# Editing a minibinder against a Clostridiaceae carbohydrate-binding domain

The target was a carbohydrate-binding domain-containing protein from a Clostridiaceae bacterium.

Target sequence: MKEYNISKNAWLDIDIYPWGCDYRPKTQAKIQKGSNGFEITMKSYEKNIRMEKTERNSNVHTDSCMEFFFNAEPEKSKTYMNFEINPKGVMYIGFSKTGDRSGTGPIEAPDNEYFNMKSRITDEYWEISYTVPYEFIKQYFPTFDENKTEYIKANFYKCGDLTKHPHFGVWNNIETEEPDFHRPEFFGVINLR

Starting binder: MITEEEVAALAEYLESAQPHGRRMTPEEVREELRRVDPETFARLLRGNLPPERVAELLRKLQE

Predicted starting complex, target first:
């Protein structure tokens, strides 16, 4: 299980393919502790990107997609929130009350502007950045306190279920027979202090 | 040429084997796959299905 200190301000590699894959585009995530929220930046050197989805909470995982899953109260529950985002900056925002994919579903959340969502596509990579406000986190994780909480559990994913070369990459390894990103027991540790 | 049977069988497999689970209805999956170009669909069939599932799909096509 990976353990990362948020103060290192480093790029995390999404380069483990638990279920195999020939296509493994270089993909990286950065999480920073900002004054108002966690600041997420992700980029992928993916070729042949797909970005067909346009609506909030549509099935962006069928597009080129970069994802952030986290549990901000890992000592209290196995609940988690997930952000899944395509190259147009279209967001699926979900929450699982049960701590697995059977209890996950989209939540009603503010628009992209609230999260300061930005995306760009270059000849070499595509990139997203956004902020998950602490105020938003506290609505779903009521004991979370950005000044007291010692750590969160999280993972970062790269996928593209209907892209030309489907792939399912992770930052922290997932040990399941079948593909499943909805495993908070396999999240890594992000120390906030 | 990709047939409707191939689309339906791959859609059912992708629905059950995707890392996000049952997020889409079978009809939504079929619609997405119909929009996928033939080369990409062939790669999905050969590169992402277990060999026994590929054999099962090919057997259905011969019936």
């Amino acid at each position: 299980m990976k353990e990362y200190n948020i103060s290192k301000n480093a790029w995390l590699d999404i380069d483990i393919y638990p279920w195999g894959c020939d296509y493994r585009p270089k993909t990286q995530a950065k999480i920073q502790k900002g004054s108002n929220g966690f600041e997420i930046t992700m980029k992928s050197y993916e070729k042949n990107i797909r970005m067909e989805k346009t609506e909030r909470n549509s099935n962006v995982h069928t597009d080129s997609c970069m994802e952030f899953f986290f549990n901000a109260e890992p000592e209290k529950s196995k609940t988690y929130m997930n952000f899944e985002i395509n190259p147009k900056g279209v967001m699926y925002i979900g929450f699982s009350k049960t701590g697995d994919r059977s209890g996950t579903g989209p939540i009603e959340a503010p628009d992209n502007e609230y999260f300061n969502m930005k995306s760009r596509i270059t000849d070499e990579y595509w990139e997203i950045s956004y902020t998950v406000p602490y105020e938003f986190i506290k609505q779903y994780f009521p004991t979370f306190d950005e000044n007291k909480t010692e750590y969160i559990k999280a993972n970062f994913y790269k996928c593209g279920d209907l892209t030309k070369h489907p792939h399912f990459g992770v930052w922290n390894n997932i040990e399941t027979e079948e593909p499943d990103f909805h495993r908070p027991e396999f999240f890594g540790v992000i120390n906030l202090r | 040429m990709i047939t409707e049977e191939e689309v339906a069988a791959l859609a059912e497999y992708l629905e059950s084997a995707q890392p996000h689970g049952r997020r889409m209805t079978p009809e939504e999956v079929r619609e997405e796959l119909r929009r996928v170009d033939p080369e990409t669909f062939a790669r999905l069939l050969r590169g992402n299905l277990p060999p026994e599932r590929v054999a099962e799909l090919l057997r259905k096509l011969q019936e």

All structures and binding effects here were computed, not measured, and could be mistaken.

## 1. Candidate p.His20Tyr

In the prediction, p.His20Tyr left the binder holding the target less tightly. The binder's loop residue His20 had nestled against target His61, Glu67 and Phe181, hydrogen-bonding to Glu67. Tyrosine gave no reliable binding pose, perhaps because its longer side chain could not reproduce that fit.

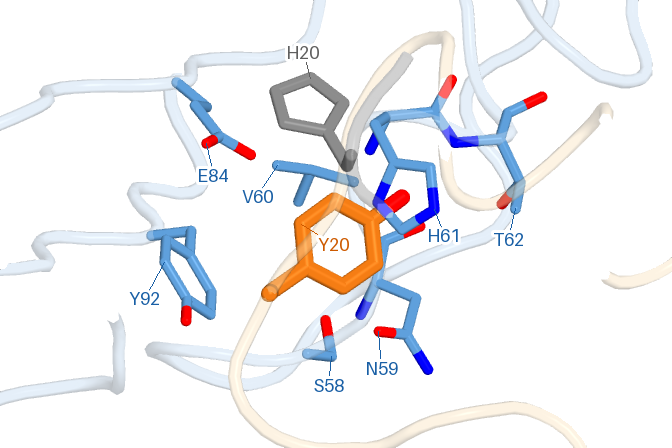
The p.His20Tyr variant laid onto the earlier pose near target His61, Glu84 and Tyr92, with the old side chain gray, the new one orange and target residues blue. Dashes in these pictures mark polar contacts in a single prediction; the text counts only contacts that most of the models share.

## 2. Candidate p.His20Pro

The prediction for p.His20Pro was a setback, and the complex could not be modelled with confidence. Proline cannot donate a hydrogen bond to target Glu67, and it restricts the backbone, either of which might have unsettled the loop.

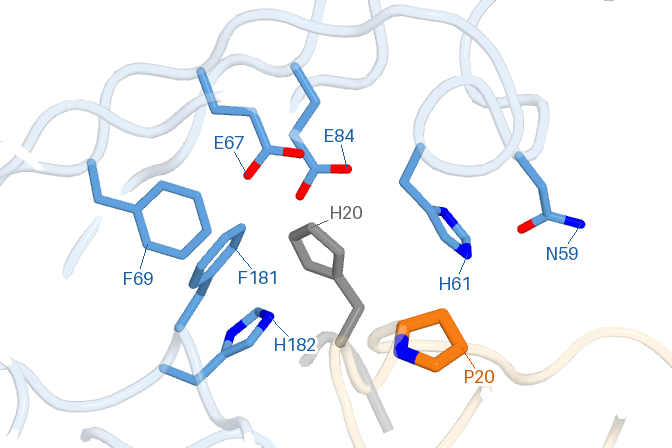
The p.His20Pro variant laid onto the earlier pose near target His61, Glu67 and Phe181.

## 3. Candidate p.His20Asn + p.Leu44Phe

Relative to the working design, p.His20Asn + p.Leu44Phe was predicted to bind worse. No dependable pose emerged. Asparagine can hydrogen-bond but lacks histidine's ring, while the binder's Leu44, in helix 3, had rested on target Pro166. The two effects could not be separated.

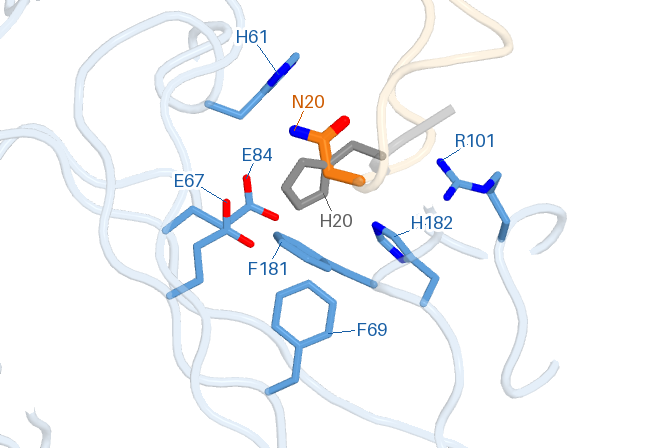
The p.His20Asn replacement with target His61, Glu67 and Phe181.

## 4. Candidate p.Glu39Tyr

With p.Glu39Tyr in place, the binder was predicted to underperform the working design. Its Glu39, in helix 3, had made no lasting contact with the target, and the variant's placement was uncertain. The contacts did not explain the loss.

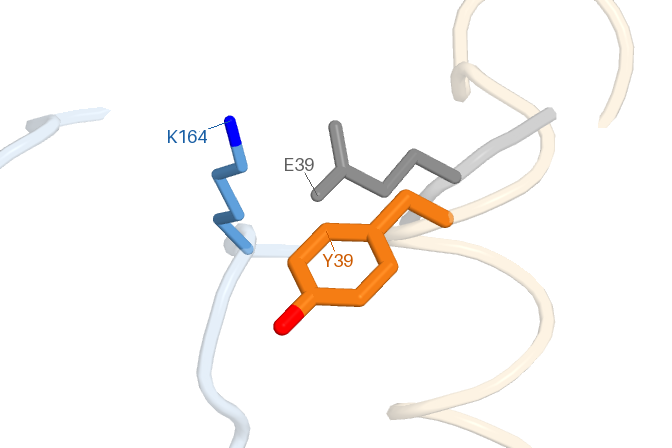
The p.Glu39Tyr replacement near target Lys164.

## 5. Candidate p.Gly21Asp

As modelled, p.Gly21Asp weakened binding. The binder's Gly21 had only grazed target Arg101, and although aspartate could in principle pair with arginine, no convincing pose resulted. The loop may have needed glycine's small size or backbone freedom.

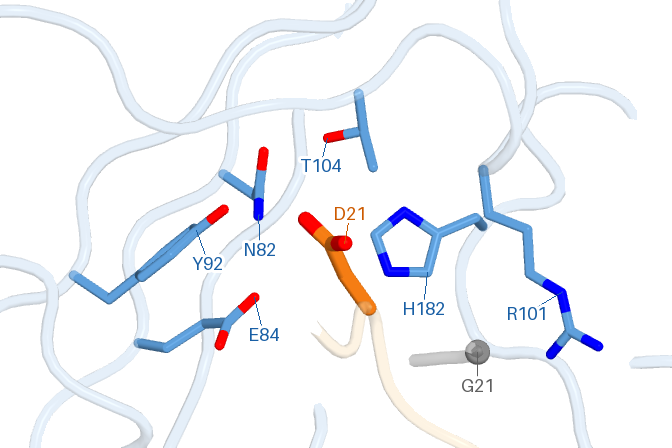
The p.Gly21Asp variant laid onto the earlier pose near target Glu84, Tyr92 and Arg101.

## 6. Candidate p.Gln18Ser

For p.Gln18Ser, the computed verdict was an improvement. The binder's loop residue Gln18 had leaned on target Asp161 and made a backbone hydrogen bond to target Arg101. Serine traded these for a hydrogen bond to Asp161, its short hydroxyl apparently suiting the carboxylate.

Elsewhere, binder Arg22 gained packing and hydrogen bonding with target His61, and binder Thr40 settled against target Leu162. This became the working design.

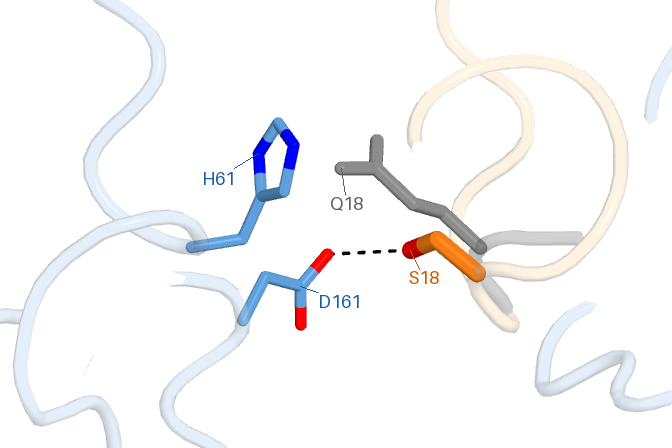
The p.Gln18Ser replacement with target His61 and Asp161.

## 7. Candidate p.Pro19Asp + p.Arg35Lys

Compared with the working design, p.Pro19Asp + p.Arg35Lys was expected to bind far worse, and it had no trustworthy pose. The binder's Pro19 had lain against target Phe168, Pro179, Asp180 and Phe181, with a backbone-to-backbone hydrogen bond to Phe181. Aspartate seemed a poor match for that largely nonpolar patch, but the binder's Arg35, a loop residue salt-bridged to target Glu52, had changed too.

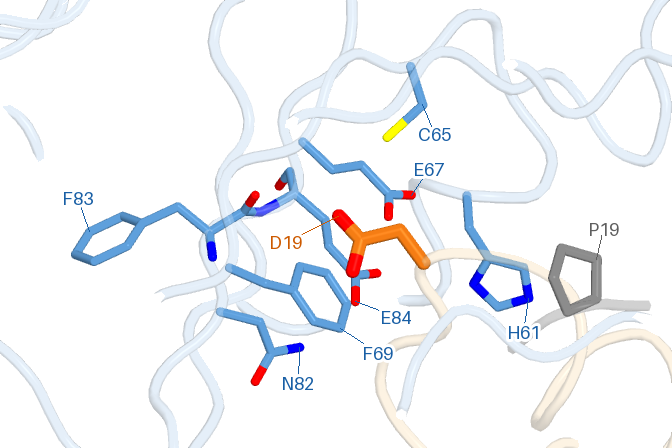
The p.Pro19Asp replacement, with the variant laid onto the earlier pose near target His61, Glu67 and Phe69.

## 8. Candidate p.Leu44Val

With p.Leu44Val, the binder appeared in the prediction to roughly match the working design. The shorter valine no longer reached target Pro166, and binder Thr40 left target Lys164. Perhaps in compensation, binder Tyr13 packed against target Asp161 and Leu162 and hydrogen-bonded to the Asp161 backbone. The replacement was not kept.

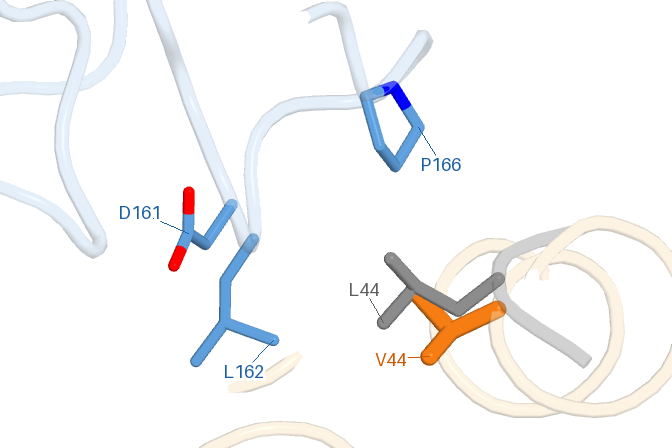
The p.Leu44Val replacement with target Asp161, Leu162 and Pro166.

## 9. Candidate p.Pro19Lys + p.Glu32Gln

As computed, p.Pro19Lys + p.Glu32Gln left the binder gripping the target far less tightly. The models found no secure pose. Lysine put a flexible, charged chain in place of proline's compact ring. In helix 2, glutamine removed the charge with which binder Glu32 had formed salt bridges to target Arg50 and Lys53. Either could have hurt.

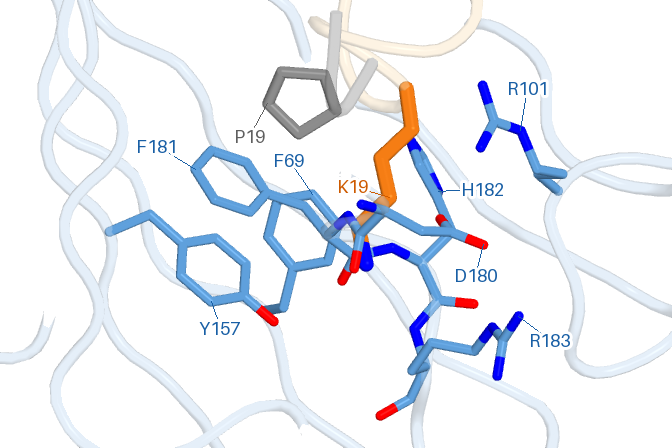
The p.Pro19Lys replacement, with the variant laid onto the earlier pose near target Asp180, Phe181 and His182.

## 10. Candidate p.Pro19Leu

The forecast for p.Pro19Leu was a large setback, again without a credible pose. This single replacement showed that being nonpolar was not enough. Proline's shape and constrained backbone plausibly both fitted the patch around target Phe168 and Phe181 and positioned the binder's loop.

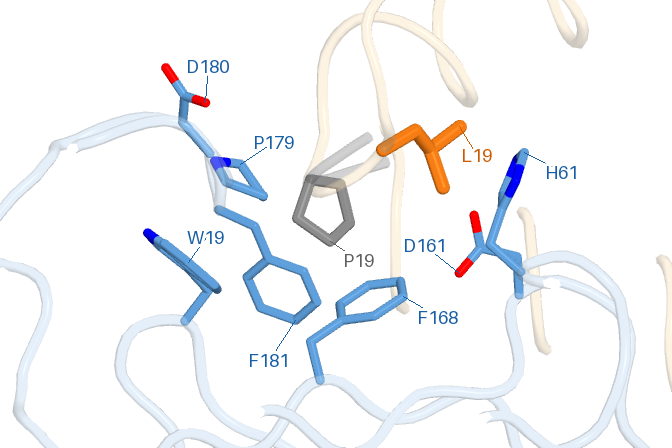
The p.Pro19Leu variant laid onto the earlier pose near target Phe168, Pro179 and Phe181.

## 11. Candidate p.Glu32Asp + p.Asn48Arg

Relative to the working design, p.Glu32Asp + p.Asn48Arg was predicted to bind far better. The binder's shorter Asp32 kept the salt bridge to target Lys53 and met target Arg50 through a backbone hydrogen bond instead. It gave up packing against target Leu162, which binder Leu33 now contacted.

In a binder loop, Asn48 had lacked a steady partner, whereas Arg48 formed a salt bridge with target Glu178. Complementary charges at both sites may have helped, though neither replacement was tested alone. Both were carried forward.

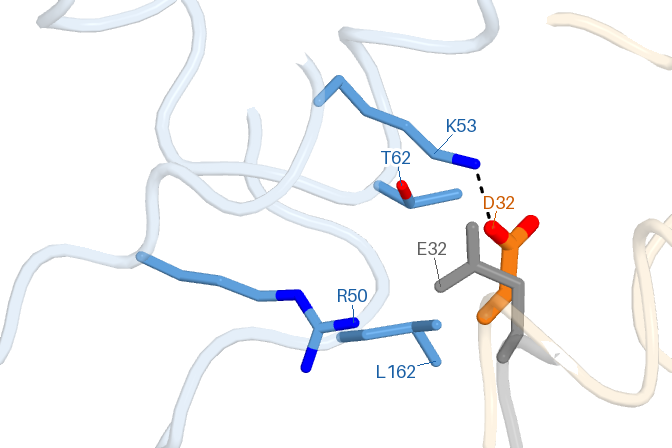
The p.Glu32Asp replacement with target Arg50, Lys53 and Leu162.

## 12. Candidate p.Thr40Ser

With p.Thr40Ser in place, the binder was expected to outbind the working design. Its Thr40, in helix 3, had by then been touching target Leu162, Lys164 and Pro166 and hydrogen-bonding to the Lys164 backbone. Serine kept only the bond and packing with Lys164. The hydroxyl was apparently what mattered, and losing the methyl may have eased the fit. Ser40 joined the working design.

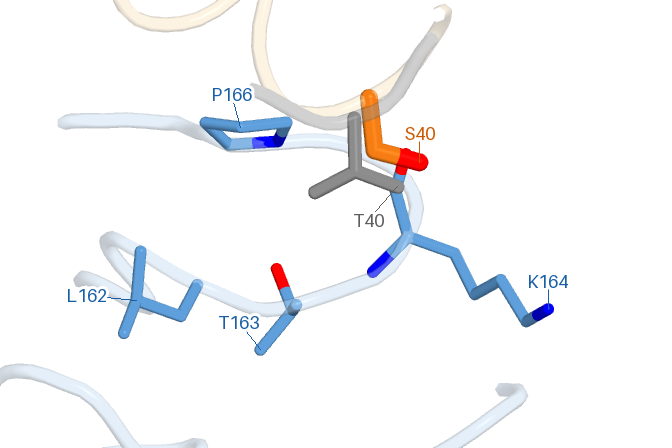
The p.Thr40Ser replacement with target Leu162, Lys164 and Pro166.

## 13. Candidate p.Ser18Tyr + p.Pro19Met

In the prediction, p.Ser18Tyr + p.Pro19Met left binding much weaker. The binder lost both the small serine that bonded to target Asp161 and the proline beside target Phe181, and it could not be placed reliably. Losing proline might have been enough, so tyrosine's share was unknown.

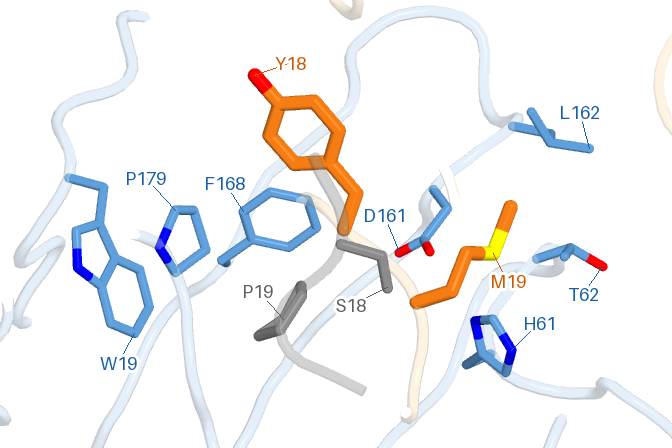
The p.Ser18Tyr + p.Pro19Met variant laid onto the earlier pose near target Asp161, Phe168 and Pro179.

## 14. Candidate p.Pro19Met + p.Arg22Gly

The modelled result for p.Pro19Met + p.Arg22Gly was a major setback. The binder's Met19 covered the same patch as proline, but its backbone bonded to target Asp161 instead of Phe181. Next door, binder His20 lost target Glu67 and Phe181, bonding to target Asn59 and Arg101.

Glycine also erased binder Arg22's salt bridge to target Glu84 and its packing and hydrogen bonding with target Tyr92. The loop seemed to have shifted, and either replacement could have contributed.

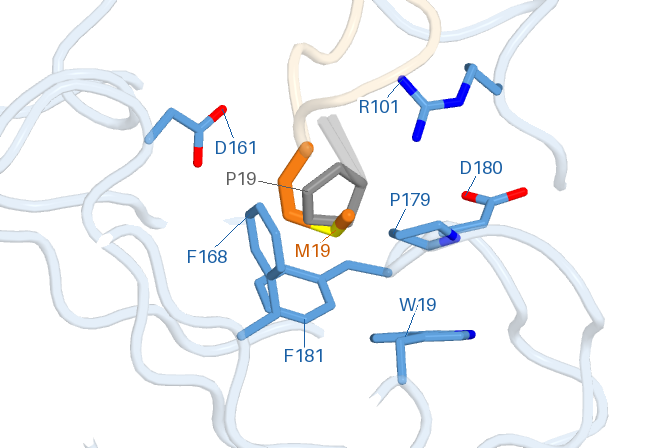
The p.Pro19Met replacement with target Asp161, Phe168 and Phe181.

## 15. Candidate p.Arg46Val

Against the working design, p.Arg46Val was predicted to bind far worse. The binder's loop residue Arg46 had lain against target Trp19 and hydrogen-bonded to its backbone. Valine, short and nonpolar, made no persistent contact, suggesting that arginine's reach and polar tip mattered. New hydrogen bonds from binder His20 and Arg22 to target His61 and Asn59, respectively, evidently did not compensate.

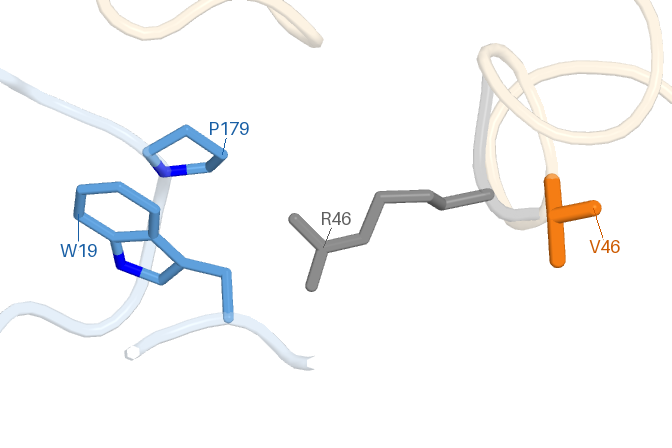
The p.Arg46Val replacement with target Trp19 and Pro179.

## 16. Candidate p.Met24His + p.Leu44Phe

With p.Met24His + p.Leu44Phe, the binder was predicted to outbind the working design. Its loop residue Met24 had merely brushed target Asn59, whereas histidine packed against it and formed a hydrogen bond. Binder Phe44 retained the contacts leucine had by then with target Asp161 and Pro166, and its larger ring also reached target Phe168.

The binder gained backbone hydrogen bonds from Pro19 to target Arg101 and from Arg23 to target Asn59, while its Leu14 joined target Leu162 and its Val36 withdrew. Both replacements were kept and shared the credit. The result hinted that losing His20, rather than gaining Phe44, had hurt candidate 3.

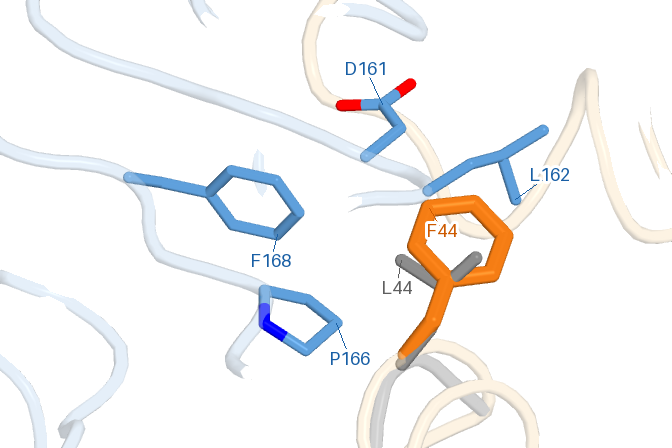
The p.Leu44Phe replacement with target Asp161, Pro166 and Phe168.

## 17. Candidate p.Asp32Trp

As modelled, p.Asp32Trp loosened the binder's hold. Tryptophan packed against target Leu162, Thr163 and Pro166 and bonded to the Thr163 backbone, but the links to target Arg50 and Lys53 vanished. Binder Pro19 and His20 also lost backbone hydrogen bonds to target Arg101 and His182, respectively. The added packing apparently could not repay the lost charge pairing and rearranged loop contacts.

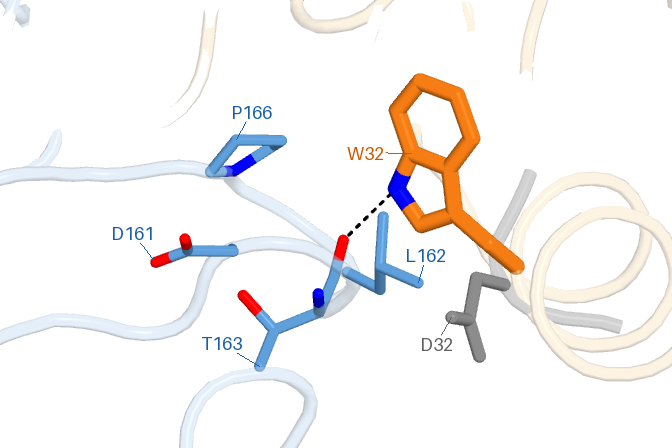
The p.Asp32Trp replacement near target Leu162, Thr163 and Pro166, with the old binder laid onto the new pose.

## 18. Candidate p.Ser18Leu + p.Arg43Phe

The computed outcome for p.Ser18Leu + p.Arg43Phe was a large setback. Binder Leu18 touched target Asp161 and Phe168 but lacked serine's hydrogen bond. In helix 3, binder Arg43 had bonded to the backbone of target Lys164, and phenylalanine found no stable partner.

Binder His20 also exchanged packing against target Glu67 and Cys159 for contacts with target Phe69 and Glu84. Either nonpolar replacement could have caused the decline.

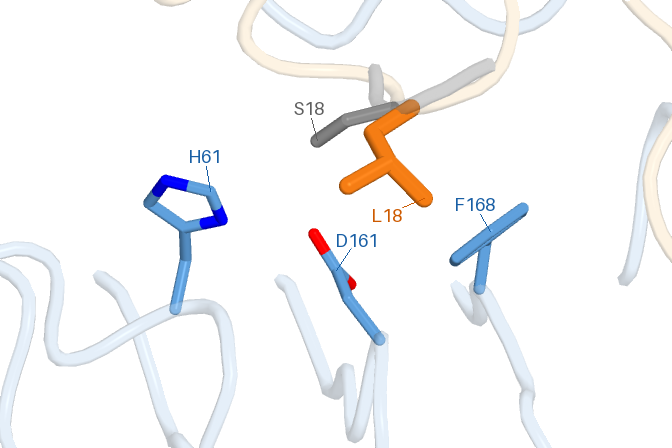
The p.Ser18Leu replacement with target His61, Asp161 and Phe168.

## What this target wants from a binder

The best design was candidate 16, carrying p.Gln18Ser + p.Met24His + p.Glu32Asp + p.Thr40Ser + p.Leu44Phe + p.Asn48Arg. It had a confidently modelled interface and was predicted to bind far better than the starting binder.

Final binder: MITEEEVAALAEYLESASPHGRRHTPEEVREDLRRVDPESFARFLRGRLPPERVAELLRKLQE

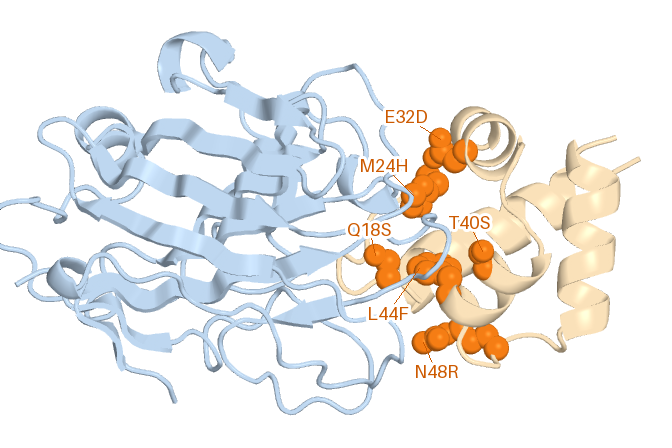
The whole final complex, with the target pale blue, the binder pale orange and side chains that differ from the start as orange spheres.

The predictions favored a precisely fitted binder loop: a small hydroxyl at 18 for target Asp161, proline at 19 against target Phe168 and Phe181, histidine at 20 for target His61 and Glu67, and glycine at 21. With less direct evidence, they favored arginine at 22 for target Glu84 and histidine at 24 for target Asn59.

Around that loop, the preferred binder had aspartate at 32 for target Lys53, Arg35 for target Glu52, and arginines at 46 and 48, both finally paired with target Glu178. Its Ser40 and Arg43 bonded to the backbone of target Lys164. Nonpolar Leu14, Leu33 and Phe41 covered target Leu162, while the more tolerant position 44 accommodated phenylalanine against target Pro166 and Phe168.

The predictions argued against replacing the binder's Pro19, His20 or Gly21, putting tyrosine at 39, or trading its charged and hydrogen-bonding contacts for nonpolar side chains.